# Substitutions in a minibinder against the methyltransferase RsmD

The binder covers a surface where strands, a loop and a short helix meet on RsmD, a 16S rRNA (guanine(966)-N(2))-methyltransferase from Eubacteriales. Methionine, proline, alanine and phenylalanine form a nonpolar center, bordered by hydroxyl groups, arginines and lysines.

Target sequence: MRVITGTARGRKLVTVEGTDVVRPTTDGVKEAIFSAIQFEIEGSTVLDLFAGSGQLGIEALSRGAKEAYFIDSAAVSIKAVRENLKSTGLEANARVVNMPFSAFLKSTRAVFDIAILDPPYNYKIIQKALPHLVEKMSENGVMICEHEKECVLPHDIGRFEIVKVLRHSRTSVTIYRPKQSDEESGKEPEE

Starting binder, 64 residues: SLEALRKLSEREIDDLLLAMVQGLYQVKAELNGKGIDDDEDSYTPADEAAVDFIVEFLERAFNQ

In silico complex, binder last:
């Protein structure tokens, strides 16, 4: 797999050892994700909550994110993330944390502009993470969930709602943004 | 020292907090002979209590 765009464009990334540990995100899905958030990346704080090889968080850093957190409980994944950060020259802007996602979300004081959730093979993990993740998102943050087509995610979660679902072969990408205010535009009053 | 804790930046506080929680899981993994696991069985009520203690301890140190 390779970095698609940015300062590390074209750099090869190592994969996580073991055939069933991590499902790689395809270039098509990665391009769709980063196209959808292309105007939020620069200067942002990004969370790669199920980092695997770190390809999503590294792509964000390559495209101009201020910093990225790489979370994974598996030591083999953390090793791959560290190797890939070194080979891409992006270590200085990265925080690599080897702990369960629940412990991370409970303990971190960081606030995220962009959060990417791509857990392996278990749709229930996203449902467990979302209620806690919402509390760590910046005012205009965006949460991005990659999941299988059969996975059903709640339309509303706290102050966030689904604004877009992108379908790619066997996977879907669900994008959450903050709900619009009911003081909405356009509701008159008159005199 | 308590005085040194009060001089930490927000970033340094977050780094310290994550290091303490990560250390908890490194010790767990060594005692159990297994890696860390993200499934529901690996984040127990005892884990939650330990994380809460670490968080509360550091928050008290910084609210002065």
């Amino acid at each position: 797999m390779r970095v698609i765009t940015g300062t590390a464009r074209g750099r090869k990334l190592v994969t996580v050892e073991g055939t069933d540990v991590v499902r790689p995100t395809t270039d098509g899905v990665k391009e769709a994700i980063f196209s959808a958030i292309q105007f939020e990346i620069e200067g942002s704080t990004v969370l790669d909550l199920f980092a695997g090889s770190g390809q999503l968080g590294i792509e964000a850093l390559s495209r101009g994110a201020k910093e990225a957190y790489f979370i994974d409980s598996a030591a083999v994944s953390i090793k791959a993330v560290r190797e890939n950060l070194k080979s891409t020259g992006l270590e200085a802007n990265a925080r690599v944390v080897n702990m369960p996602f629940s412990a991370f979300l409970k303990s971190t004081r960081a606030v995220f502009d962009i959060a990417i959730l791509d857990p392996p093979y278990n749709y229930k993990i996203i449902q467990k993470a979302l209620p806690h993740l919402v509390e760590k998102m910046s005012e205009n943050g965006v949460m991005i969930c990659e999941h299988e087509k059969e996975c059903v995610l709640p339309h509303d979660i706290g102050r966030f709602e689904i604004v877009k679902v992108l379908r790619h072969s066997r996977t879907s990408v669900t994008i959450y943004r903050p709900k619009q205010s009911d003081e909405e535009s356009g509701k008159e009053p008159e005199e | 020292s308590l005085e040194a804790l009060r001089k930490l930046s927000e970033r340094e506080i977050d780094d310290l907090l994550l290091a303490m929680v990560q250390g908890l899981y490194q010790v767990k993994a060594e005692l159990n002979g297994k890696g860390i696991d993200d499934d529901e069985d690996s984040y127990t009520p005892a884990d939650e209590a330990a994380v809460d203690f670490i968080v509360e301890f550091l928050e008290r140190a910084f609210n002065q």

The binder's second helix runs from target R95 and R109 across M99, P100 and F104. The following loop reaches target S73 and F101, and the third helix passes target K106 and S107. All structures and outcomes here are computed rather than measured, so real binding may differ. Each candidate is built on the best design so far, called the template, and compared with it.

## 1. V21A + I36H

By the model's reckoning, V21A + I36H is a weaker binder than the template. Binder V21 rests on target M99, and binder I36 on target S73, N98 and P100. The candidate cannot be placed reliably, so its contacts are unknown. Shrinking one nonpolar side chain and making another polar plausibly weakens the packing, but their effects cannot be separated. Neither is kept.

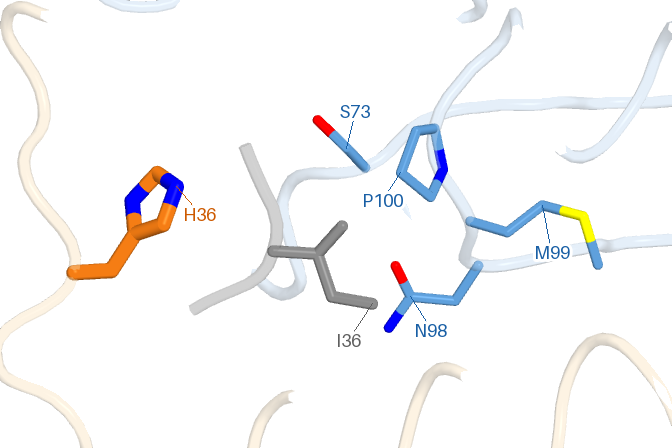
I36H, with the variant laid onto the template's pose, shows the old side chain in gray, the new one in orange and target S73, N98, M99 and P100 in blue. Here and below, any dashes link polar atoms that lie close in one sampled model; the discussion ignores those that don't recur across predictions.

## 2. I13K

The predicted interaction made by I13K gains greatly in strength over the template. Like the isoleucine before it, this second-helix lysine lies against target R109, although it brings like charges together. Binder F62 now also meets R109. Better enclosure of the arginine may outweigh the repulsion, since lysine can pack with its long stem and turn its charge toward water. I13K enters the template.

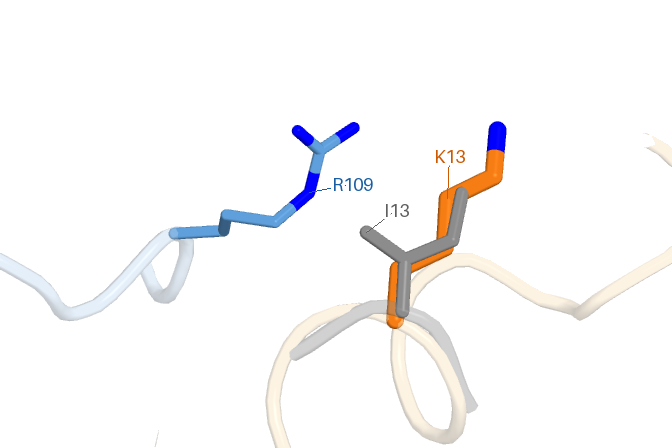
I13K is shown beside target R109.

## 3. D37S + Y43F

Within the binder's loop, D37S + Y43F increases predicted affinity. Position 37 only grazes the target before and after. F43 retains the tyrosine's contacts with target S102 and A103 and adds K106, against which binder E48 now packs in place of V51. Binder D38 also gains packing and a backbone hydrogen bond at target F101. The loop may sit better, though neither substitution is tested alone. Both are carried forward.

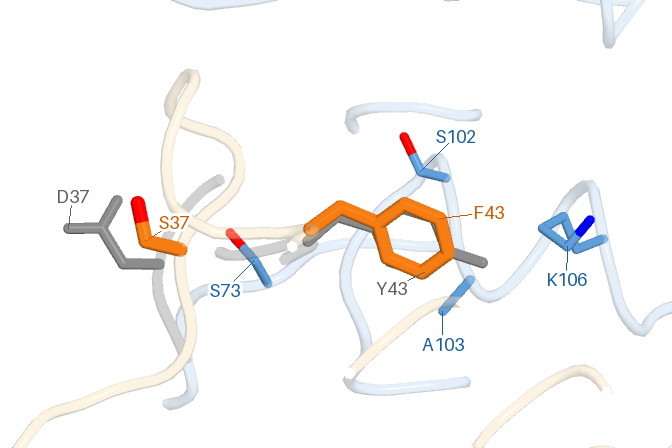
Y43F and D37S appear with target S73, S102, A103 and K106.

## 4. D15L

The model rates D15L a weaker binder than the template. In the second helix, D15 both packs against target R95 and forms a salt bridge with it. Leucine preserves only the packing, and binder D14 stops packing against target T108. The lost charge pair is the likely cost, and D15 stays.

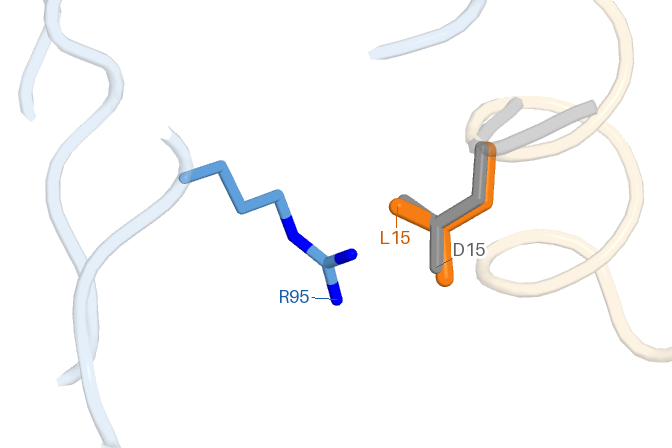
D15L is shown next to target R95.

## 5. E10D + I36F

The modelled interaction of E10D + I36F loses strength against the template. The shorter D10 still forms a salt bridge with target R109. In the loop, F36 keeps target S73 but trades M99 and P100 for N98, while binder D38 loses its hold on target F101. The bulky ring may displace the loop, although E10D could contribute too. Both are set aside.

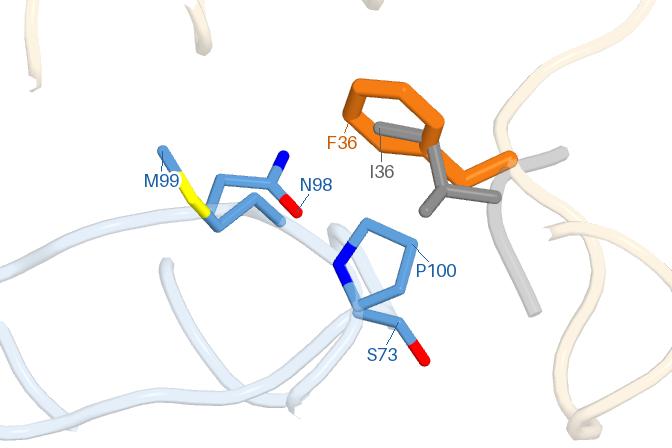
I36F appears among target S73, N98, M99 and P100.

## 6. L17T

In the second helix, L17T increases the binder's expected affinity. Leucine leans on target R109, whereas threonine lies against target S107. A small, partly polar side chain may suit this hydroxyl-bearing edge better, although no new hydrogen bond appears. The template takes T17.

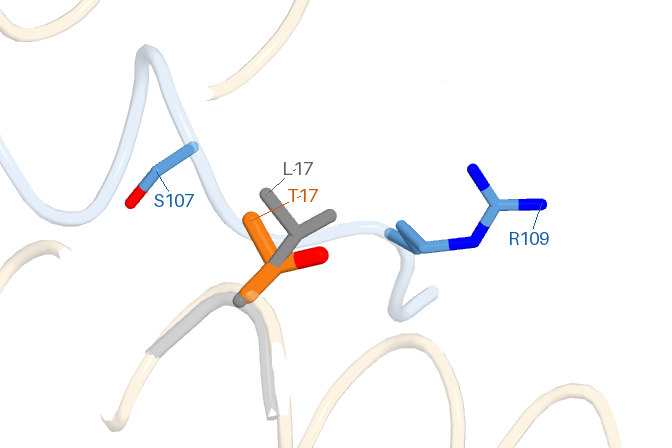
L17T is drawn with target S107 and R109.

## 7. F43Y

By the model's reckoning, F43Y is about as good a binder as the template. The restored tyrosine keeps target S102 and A103 but gives up K106, where binder V51 replaces E48 as a packing partner. Either ring seems adequate, which hints that D37S mattered in candidate 3, though the template has since changed. F43 stays.

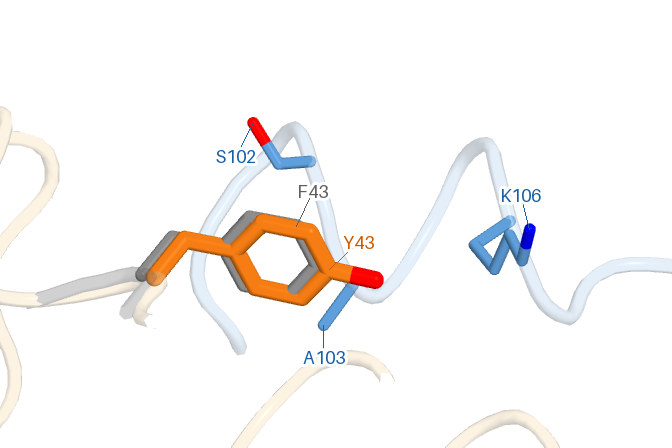
F43Y is shown against target S102, A103 and K106.

## 8. L18Y + Q22M

With L18Y + Q22M, the computed interaction loses strength against the template. Binder L18 sits centrally on target F104, S107 and T108. Tyrosine spreads to target Y69, V97 and M99 and hydrogen-bonds to T108, while M22 loses the glutamine's hydrogen bond to the target N98 backbone.

Binder D14 also loses its hydrogen bonds to target Y69 and T108, and replaces binder E59 in a salt bridge with target R109. Broader packing apparently fails to repay the disrupted polar contacts. Neither substitution is kept.

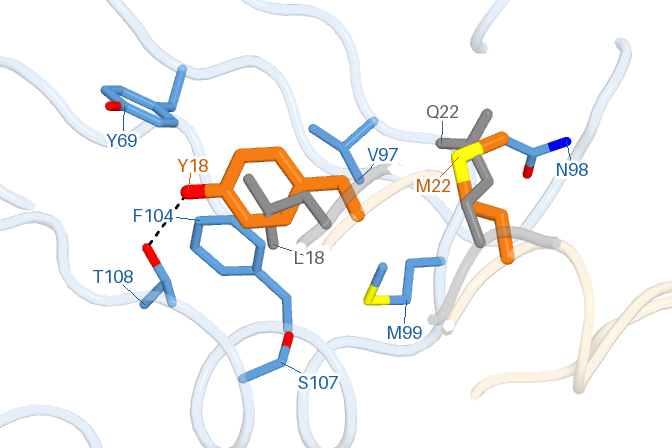
L18Y and Q22M appear with target Y69, V97, N98, M99, F104, S107 and T108.

## 9. D14S + F62L

Within the binder, D14S + F62L sharply decreases predicted affinity. D14 hydrogen-bonds to target Y69, T108 and the R109 backbone, but the shorter, uncharged serine merely rests against R109. In the third helix, L62 loses the phenylalanine's contact with that same arginine. Both substitutions strip support from one region of the target, and either could dominate the loss. The template stands.

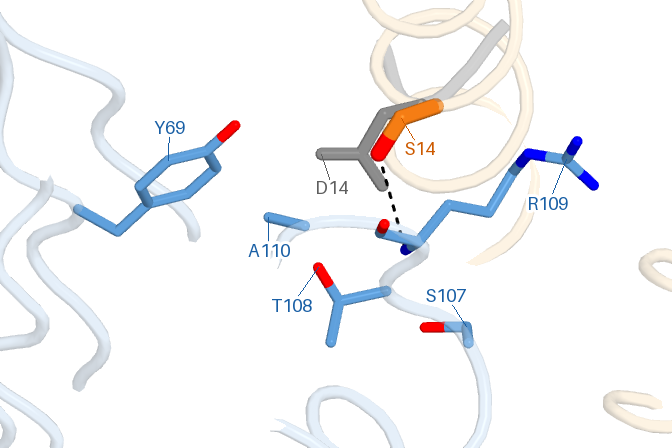
D14S is shown with target Y69, S107, T108, R109 and A110.

## 10. D14E + E40D

The model finds D14E + E40D about as good a binder as the template. E14 preserves the hydrogen bonds to target Y69, T108 and the R109 backbone, suggesting that the carboxylate matters more than its exact reach. In the loop, D40 forms a salt bridge with target K128, which E40 only brushes, yet the pair brings no net gain. Neither is carried forward.

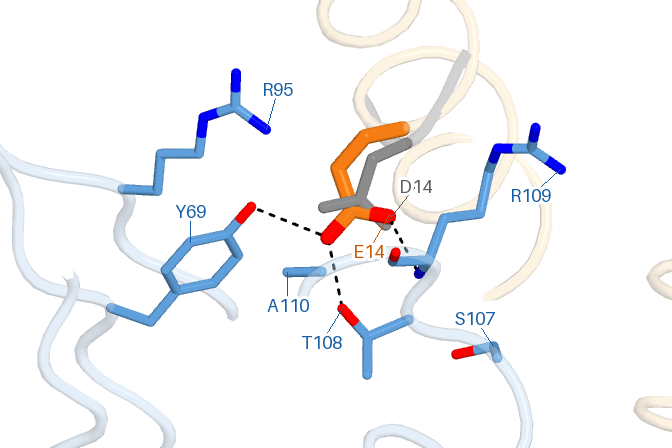
D14E appears with target Y69, R95, S107, T108, R109 and A110.

## 11. Y25F + N32T

The interaction made by Y25F + N32T is predicted to gain strength over the template. Either ring at position 25 covers target P100 and A103, and position 32, later in the second helix, has no lasting target contact in either form. The contacts do not explain the gain. Removing a hydroxyl beside a nonpolar patch might help, as might a change within the binder itself. Both join the template.

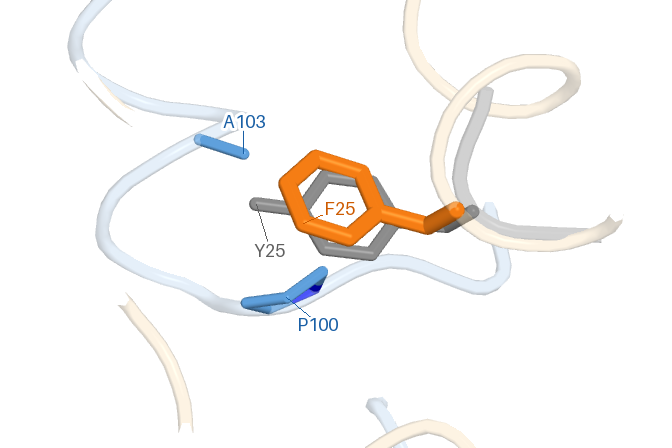
Y25F is shown beside target P100 and A103.

## 12. R11E

In the second helix, R11E leaves the binder's computed affinity about the same. R11 packs against target R95 despite their like charges, and glutamate replaces this with a salt bridge. Lost packing and the cost of shedding water may offset the attraction. R11 remains.

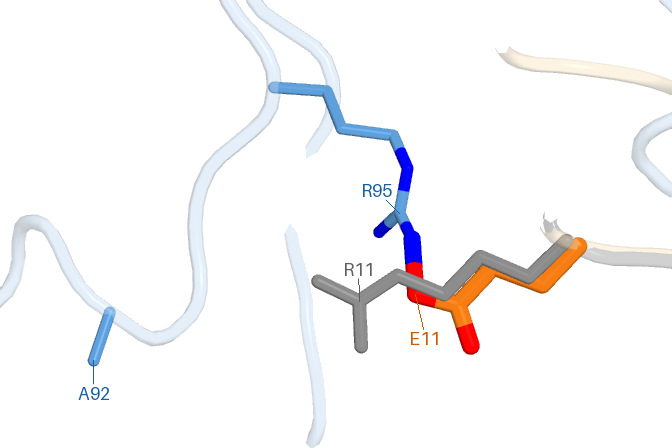
R11E is drawn with target A92 and R95.

## 13. K13D

By the model's reckoning, K13D is a weaker binder than the template. Aspartate hardly reaches target R109, along which the lysine lies, and binder E10 loses its salt bridge to that arginine. Together with candidate 2, this suggests that length and flexibility count for more here than complementary charge. K13 stays.

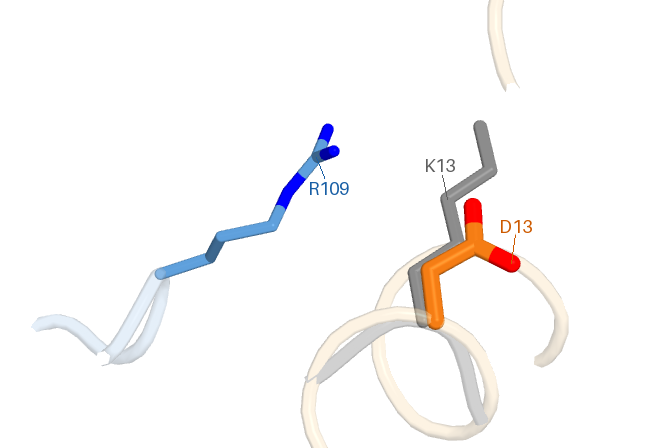
K13D appears next to target R109.

## 14. R11Y + D38Y

The modelled interaction of R11Y + D38Y loses strength against the template. Y11 still packs against target R95. Y38 abandons the aspartate's hydrogen bonds to target S73 and the F101 backbone, reaching instead to target F50, D72, A74 and P120 and hydrogen-bonding to D72. Binder I36 also slips off target M99. Loss of a compact loop anchor is a plausible cause, though R11Y is not excluded. The template is unchanged.

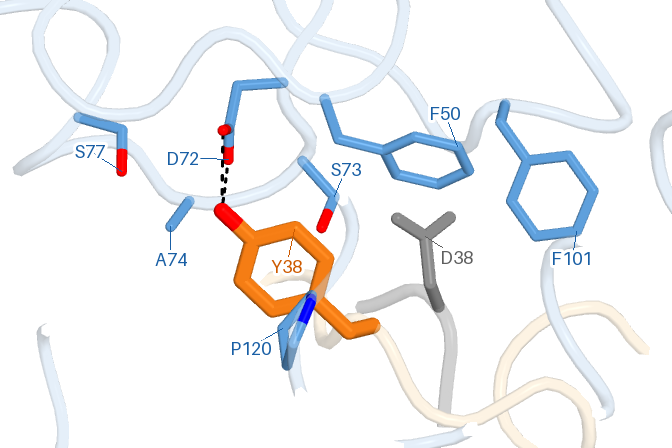
D38Y is shown among target F50, D72, S73, A74, S77, F101 and P120.

## 15. G35P + D52L

Within the binder, G35P + D52L increases predicted affinity. Neither glycine nor proline at loop position 35 holds a target contact. In the third helix, L52 gives up the aspartate's salt bridge and only skims target K106, while binder V51 gains packing there. Proline may stiffen the loop, or the new packing may help, but the pair leaves this unresolved. Both are kept.

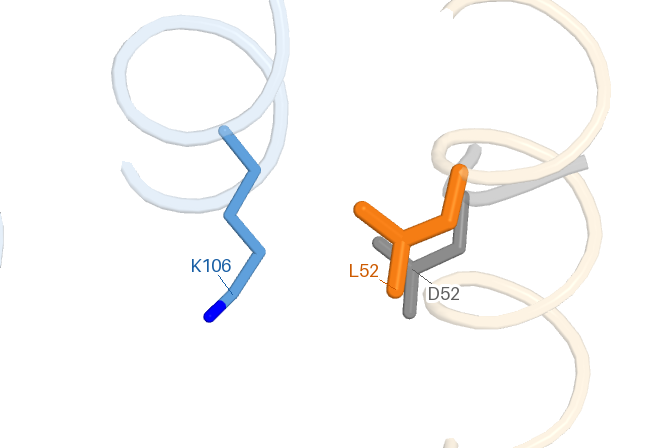
D52L is drawn beside target K106.

## The resulting design

Candidate 15 is the best overall and is predicted to bind far more strongly than the start. It carries I13K + L17T + Y25F + N32T + G35P + D37S + Y43F + D52L.

Final sequence: SLEALRKLSEREKDDLTLAMVQGLFQVKAELTGKPISDDEDSFTPADEAAVLFIVEFLERAFNQ

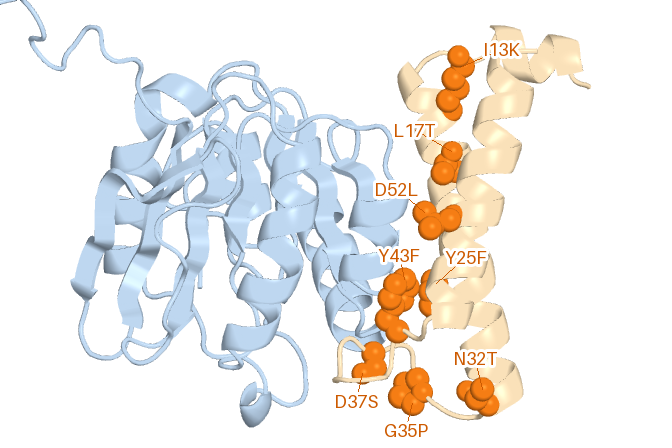
The whole final complex shows the target in pale blue and the binder in pale orange, with side chains that differ from the start as orange spheres.

## What this target wants from a binder

The predictions favor a nonpolar center, with binder L18, V21, F25 and I36 covering target M99, P100, A103 and F104, and either F or Y at binder position 43. Around it they favor well-placed polar groups: a carboxylate at binder position 14 for target Y69, T108 and the R109 backbone, binder D15 for target R95, binder Q22 for the target N98 backbone, and binder D38 for target S73 and the F101 backbone.

Near target S107 and R109, the preferred binder has a long K13, a small T17 and an aromatic F62, with E10 and E59 supplying opposite charge. Binder T32, P35, S37 and L52 are supported only as members of pairs.

The predictions disfavor aspartate at binder position 13 and leucine at 15. On the less certain evidence of paired substitutions, they also argue against rings at 18, 36 and 38, smaller side chains at 14, 21 and 62, and methionine at 22. Preserving the existing hydrogen bonds and packing appears more valuable than adding salt bridges.